The target is actin-related protein 2/3 complex subunit 5 from Oomycota.

Target sequence: MGEDENSIAEEVQSRNSNVKRLLSERKNEEAVKASLSNPPVSSKNDSMKILNTQSILAAITACNKGEMQRAIESLTLEEEDTLMKYLTKLLATPSQSSLILDWHTKLSVKAGMGCIMRALTDRKTV

Starting minibinder sequence: MSKFFEEIFNKPKDKYDLSSGFAALLADPRGSIDDLKEFKEIVEEFAEEYEDDEELYEVAKKLVNLIDIILNDYGDDFEEFKKYLEELNQ

The structures and binding effects described here may be plausible, but all were computed rather than measured.

## Variant 1: Asp28Ser

Asp28Ser, in a binder loop, sharply decreased predicted affinity relative to the starting design. Neither aspartate nor serine made a persistent contact with the target, so the contacts did not explain the loss. The starting design remained the current lead.

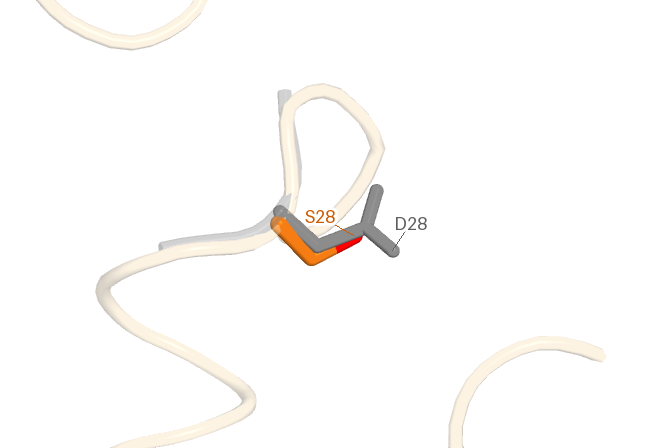
Asp28Ser, with the old side chain in gray and the new one in orange; target residues, blue in close-ups, are too distant to appear here. These views use one predicted model apiece and draw its polar contacts as dashes; only those that persist from model to model count as bonds in the text.

## Variant 2: Lys62Arg

With Lys62Arg in binder helix 4, the modelled interface deteriorated severely. The lysine had hydrogen-bonded to target Ser98, lain against Leu101 and Asp102, and formed a salt bridge with the latter. The arginine variant could not be placed reliably on the target. Since the charge was conserved, the site may depend on lysine's slimmer shape and compact charged tip.

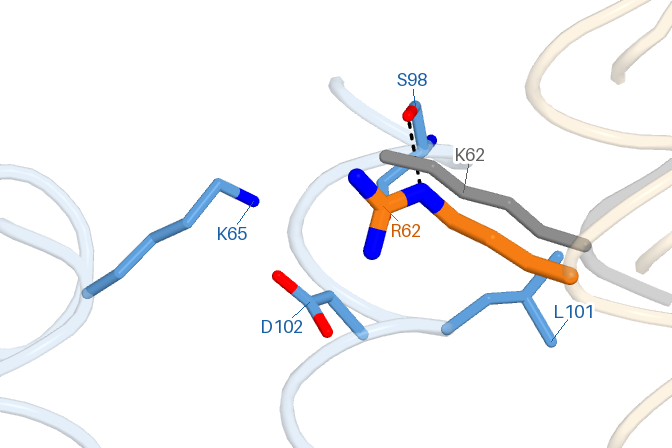
Lys62Arg with target Lys65, Ser98, Leu101 and Asp102.

## Variant 3: Asp77Leu

Asp77Leu, farther along helix 4, ranked lower than the current lead. Both side chains rested against target Met113, but elsewhere binder Ser19 lost its packing with target Leu91. Although leucine seems a natural partner for methionine, this position may be exposed enough to prefer a charged group.

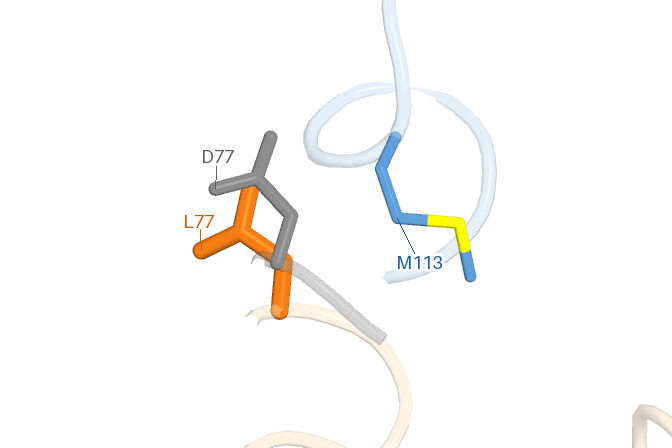
Asp77Leu beside target Met113.

## Variant 4: Ser20Ile

Ser20Ile, in binder helix 2, was expected to reduce affinity greatly. The serine had sat against target Ala92 while its backbone hydrogen-bonded to that of target Leu91. With isoleucine, no dependable binding arrangement emerged. A bond between backbones requires a close approach, which a larger side chain could obstruct.

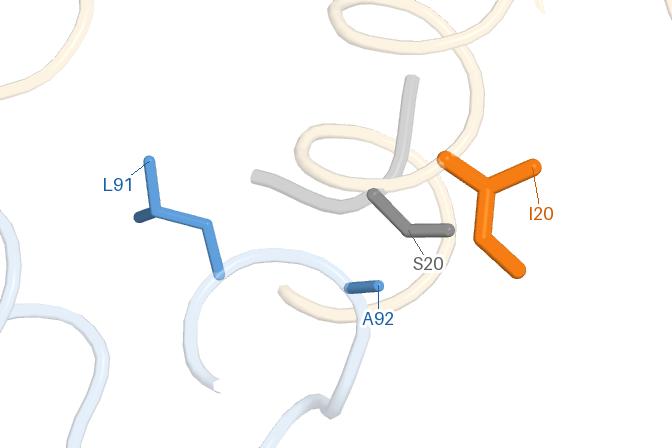
Ser20Ile superimposed on the earlier design's pose, with target Leu91 and Ala92.

## Variant 5: Glu58Arg

Predicted affinity decreased with Glu58Arg in helix 4. The glutamate had made a hydrogen bond to target Ser98, whereas arginine only grazed that residue. Exchanging an acceptor for a longer donor of opposite charge probably removed a useful polar contact.

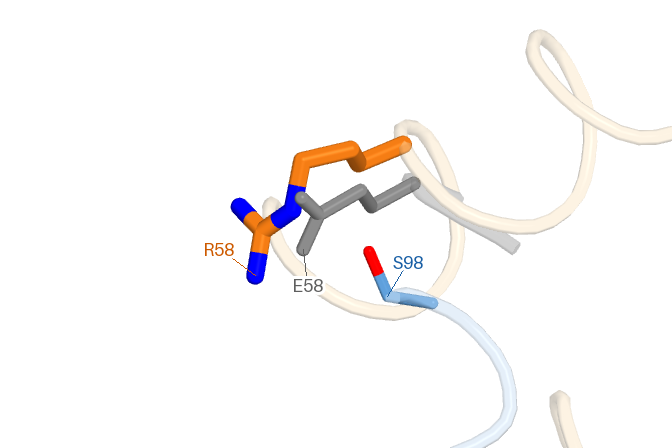
Glu58Arg near target Ser98.

## Variant 6: Leu66Phe

The helix 4 substitution Leu66Phe ranked far lower than the current lead. Leucine had fitted against target His104 and Thr105, but the phenylalanine variant had no well-defined placement on the target. A rigid aromatic ring may have been too bulky for the space between the helices.

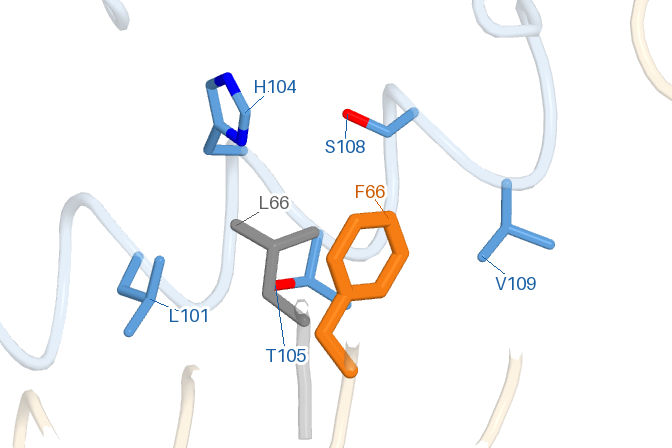
Leu66Phe among target Leu101, His104, Thr105, Ser108 and Val109.

## Variant 7: Asp77Glu

Asp77Glu in helix 4 increased predicted affinity, and this variant became the current lead. Glutamate contacted target Met113, as aspartate had. Its extra methylene may have let it lie more comfortably along the methionine while keeping a carboxylate toward solvent, a combination leucine could not offer.

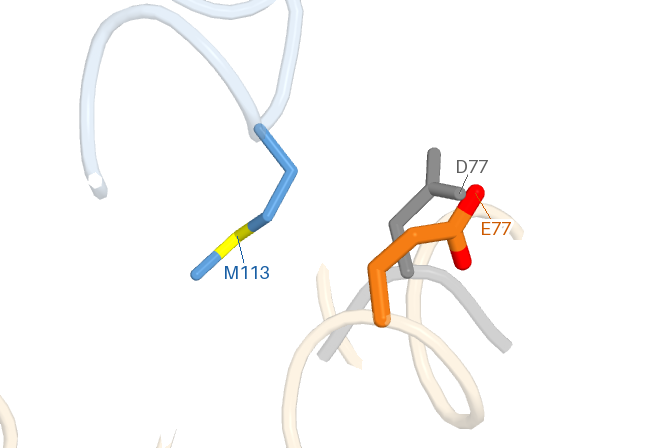
Asp77Glu beside target Met113.

## Variant 8: Phe78Ile

Adding Phe78Ile to helix 4 of the Glu77 design made the modelled interface deteriorate badly. In the current lead, the phenylalanine made only glancing contact with target Met113, yet without it the binding geometry became uncertain. So small a contact hardly explained the loss; the ring may instead have supported the binder's own fold.

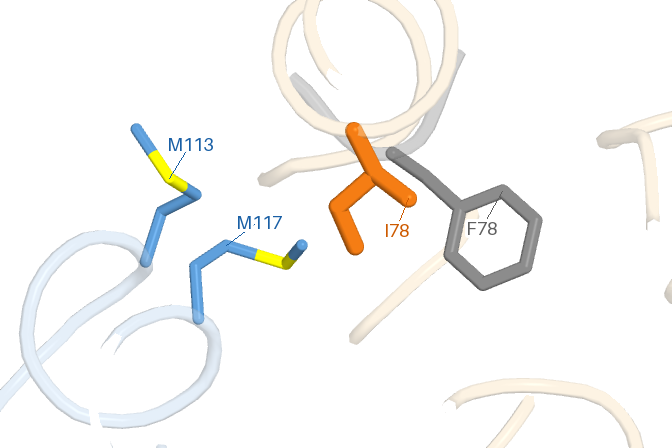
Phe78Ile with target Met113 and Met117.

## Variant 9: Ile69Met

Ile69Met, also in helix 4, was expected to reduce affinity. Isoleucine had just brushed target Thr105 and Val109, while methionine settled against Ser108 and Val109. The fuller contact did not account for the result, though ordering a flexible methionine may have cost more than it returned.

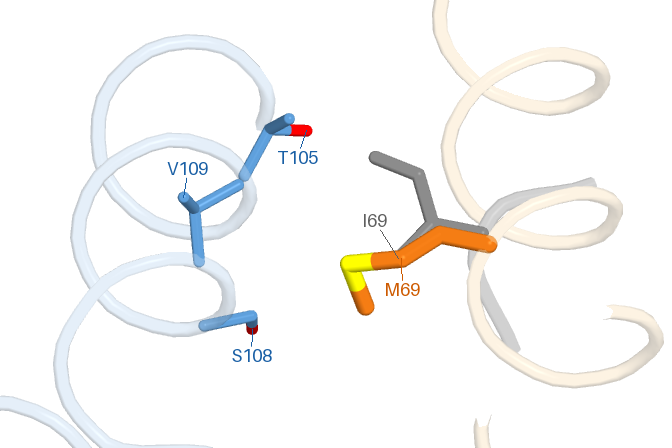
Ile69Met facing target Thr105, Ser108 and Val109.

## Variant 10: Asn65Tyr

Predicted affinity fell steeply with Asn65Tyr in helix 4. Tyrosine pressed against target Thr105, which asparagine had scarcely reached, but binder Ser20 lost its packing with target Ala92. The large ring may have gained its local contact by shifting the binder and loosening helix 2.

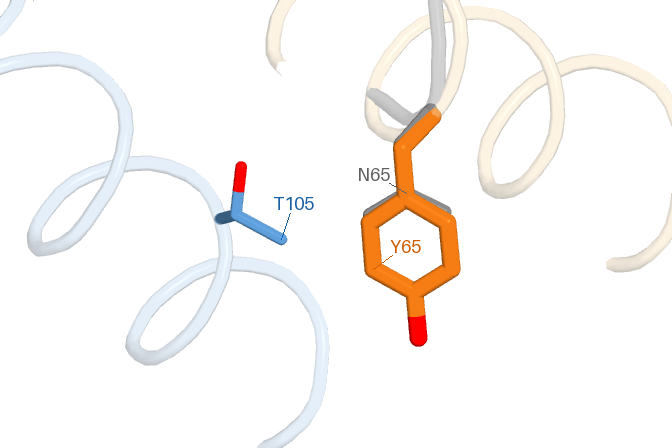
Asn65Tyr next to target Thr105.

## Variant 11: Ser20Gln

Ser20Gln in helix 2 ranked lower than the current lead. Glutamine preserved the contact with target Ala92, but the backbone hydrogen bond to target Leu91 disappeared. Together with the isoleucine result, this suggested that the position needs a small residue, since a larger one was unfavorable even when polar.

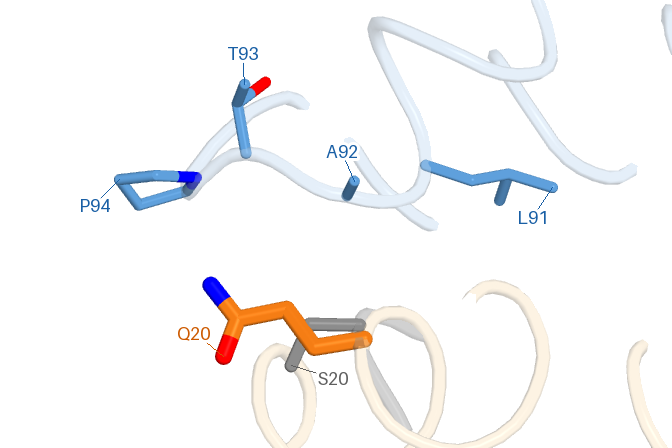
Ser20Gln with target Leu91, Ala92, Thr93 and Pro94.

## Variant 12: Leu66His

The modelled interface deteriorated markedly with Leu66His in helix 4. Histidine kept leucine's contacts with target His104 and Thr105 and even added hydrogen bonds to both. Those bonds may not have repaid the cost of removing a polar ring from water. Given the phenylalanine result, a flat ring of either kind probably suited this site less well than an aliphatic chain.

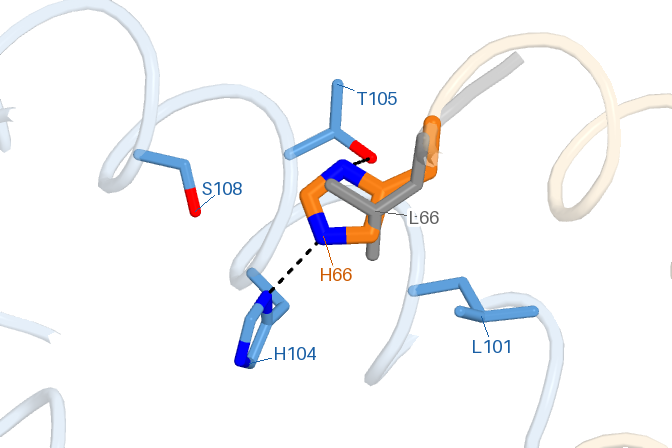
Leu66His among target Leu101, His104, Thr105 and Ser108.

## Variant 13: Glu77Val

Glu77Val in helix 4 was expected to reduce affinity substantially. Valine still met target Met113, but binder Ser20 lost both its backbone bond to target Leu91 and its contact with Ala92. As with leucine, a hydrophobic residue here came with losses on helix 2, suggesting that the acidic side chain helped maintain the binder's overall seating.

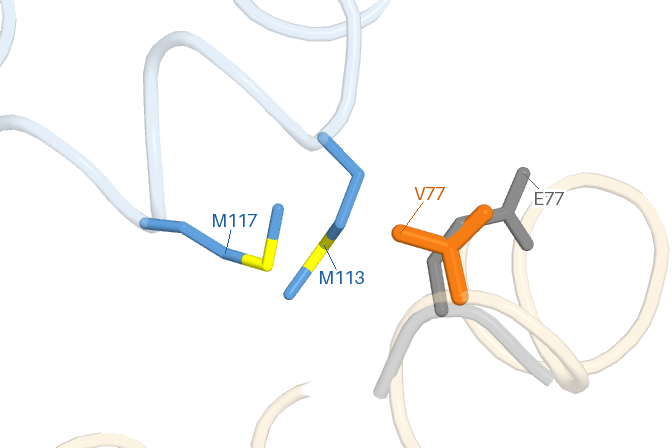
Glu77Val with target Met113 and Met117.

## Variant 14: Ser19Thr

Ser19Thr in helix 2 improved the modelled interface and joined Glu77 in the current lead. Threonine retained serine's packing with target Leu91 and the hydrogen bond to its backbone, although the bond to target Ser97 was lost. No new contact explained the gain. The added methyl group may have filled space or steadied the hydroxyl.

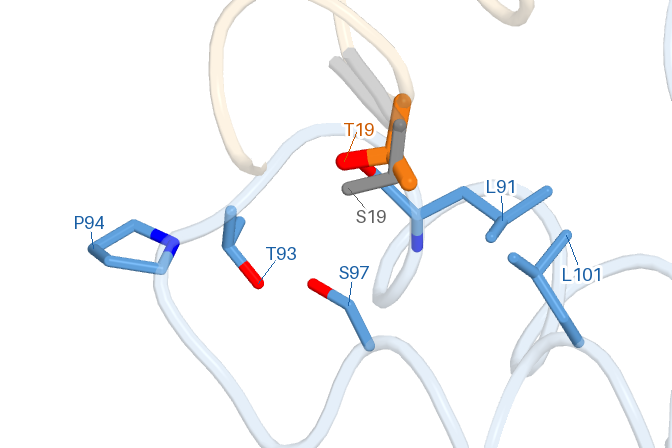
Ser19Thr with target Leu91, Thr93, Pro94, Ser97 and Leu101.

## Variant 15: Ala23Val

Predicted affinity increased with Ala23Val in helix 2, and it was carried forward with Thr19 and Glu77. Alanine had contacted only target Ala92, whereas valine also reached Thr88 and Leu91. Elsewhere, binder Lys15 gained a contact with target Ser97. The modestly larger hydrophobic side chain probably covered a patch of the target helix that alanine had left open.

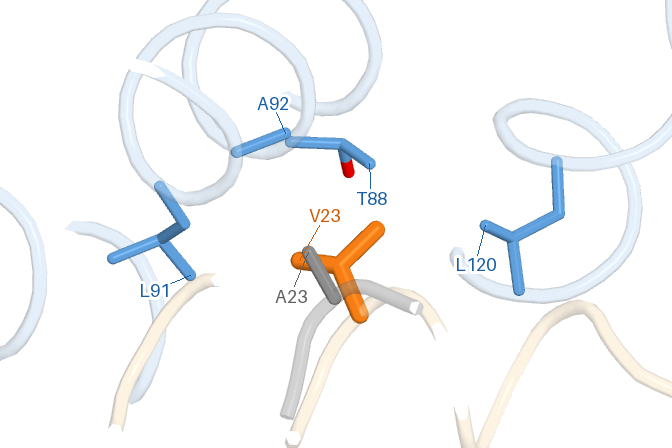
Ala23Val with target Thr88, Leu91, Ala92 and Leu120.

## Variant 16: Ala27Ser

Ala27Ser, a turn farther along helix 2, left predicted affinity essentially unchanged and was not kept. Both residues only skimmed target Leu120, so the added hydroxyl apparently had little to engage or disturb.

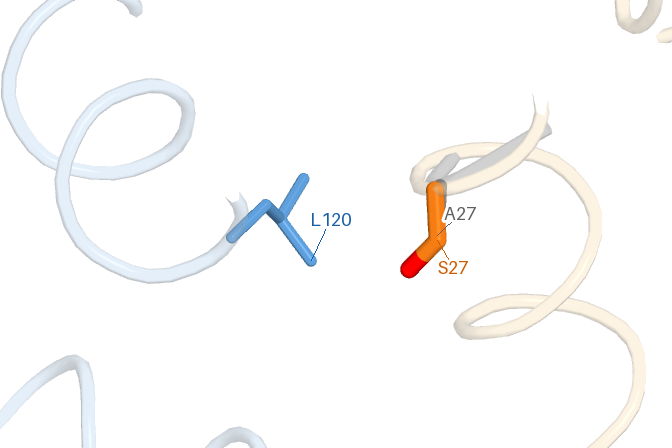
Ala27Ser near target Leu120.

## Variant 17: Phe81Met

Phe81Met in helix 4 ranked about level with the current lead, which kept its phenylalanine. The ring had covered target Met117, Leu120 and Thr121, while methionine lay against Met113 and Met117. This largely hydrophobic patch seemed to accept either arrangement, with the new contact perhaps offsetting those lost.

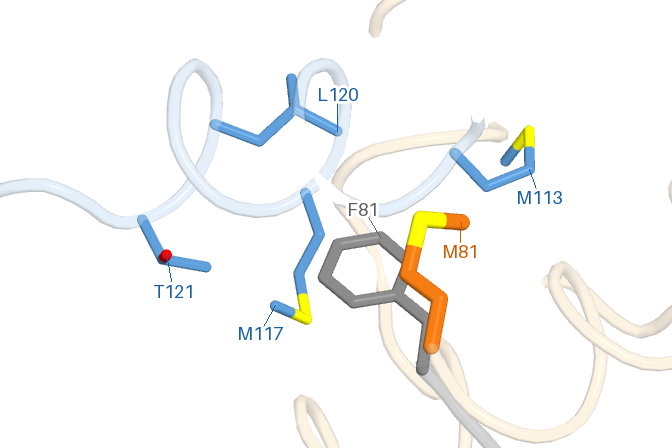
Phe81Met with target Met113, Met117, Leu120 and Thr121.

## Variant 18: Leu63Arg

Leu63Arg in helix 4 caused a large decrease in predicted affinity. The binder leucine had made a hydrophobic contact with target Leu101, and the arginine variant could not be positioned with any certainty. A long, charged side chain was probably hard to accommodate against this nonpolar surface.

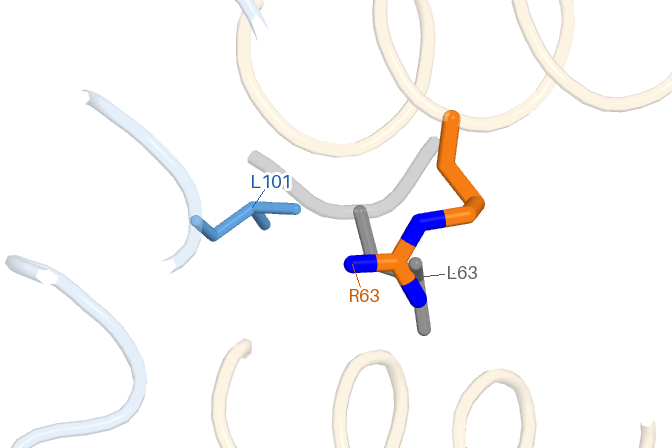
Leu63Arg opposite target Leu101.

## Variant 19: Thr19Lys

Thr19Lys in helix 2 ranked lower, leaving the current lead unchanged. Lysine kept threonine's interactions with target Leu91, added a hydrogen bond to the Thr93 backbone, and both contacted and hydrogen-bonded to Ser97. However, binder Ser20 and Val23 each lost their packing with target Ala92. The longer chain may have made its new bonds at the expense of the close fit that serine and threonine allowed.

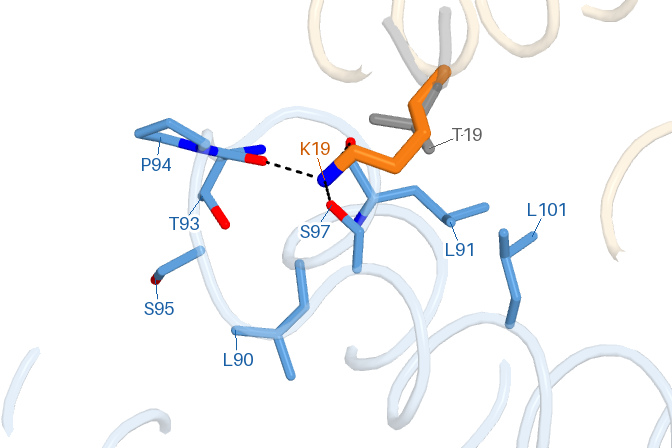
Thr19Lys with nearby target residues, including Leu91, Thr93 and Ser97.

## The final design and what the target favors

The best design was variant 15, Ser19Thr/Ala23Val/Asp77Glu. It ranked far higher than the starting design, and its interface was predicted with confidence.

Final sequence: MSKFFEEIFNKPKDKYDLTSGFVALLADPRGSIDDLKEFKEIVEEFAEEYEDDEELYEVAKKLVNLIDIILNDYGDEFEEFKKYLEELNQ

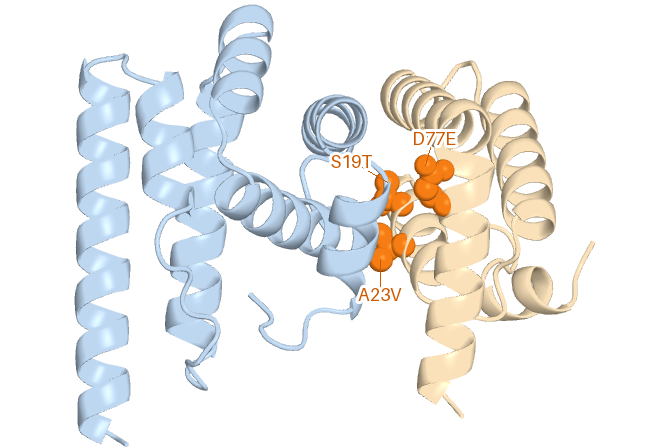
The final complex, with the target in pale blue, the binder in pale orange and the side chains that differ from the start as orange spheres.

The predictions favored a close fit of binder helix 2 against target Leu91 and Ala92. That meant a compact hydroxyl-bearing residue at 19, preferably threonine, a small serine at 20 to permit the backbone hydrogen bond, and a modest hydrophobic residue, valine, at 23. Binder Phe22 also met target Leu91. Binder Lys15 and Tyr16 extended the interface to target Ser97 and the Pro94–Ser95 loop, and binder Leu26 reached target Leu120, though none of these four positions was varied.

Along binder helix 4, the preferred chemistry followed the target surface. Glutamate at 58 and lysine at 62 suited the polar site around target Ser98 and Asp102, while leucines at 63 and 66 suited target Leu101 and His104. Beside target Met113, position 77 did best with an acidic residue, especially glutamate, and 78 with its original phenylalanine. Position 81 accepted phenylalanine or methionine against target Met117. Binder Tyr74 and Tyr84, both untested, completed this face, the first meeting target Ser108, Gly112 and Met113 and the second Thr121.

The predictions disfavored long or bulky residues at binder positions 19 and 20, rings at 65 and 66, arginine at 58, 62 or 63, methionine at 69, and hydrophobic residues at 77. They also argued for retaining binder Asp28 and Phe78 despite little or no target contact. Added local contacts did not raise predicted affinity when helix 2 lost its fit against the target in exchange.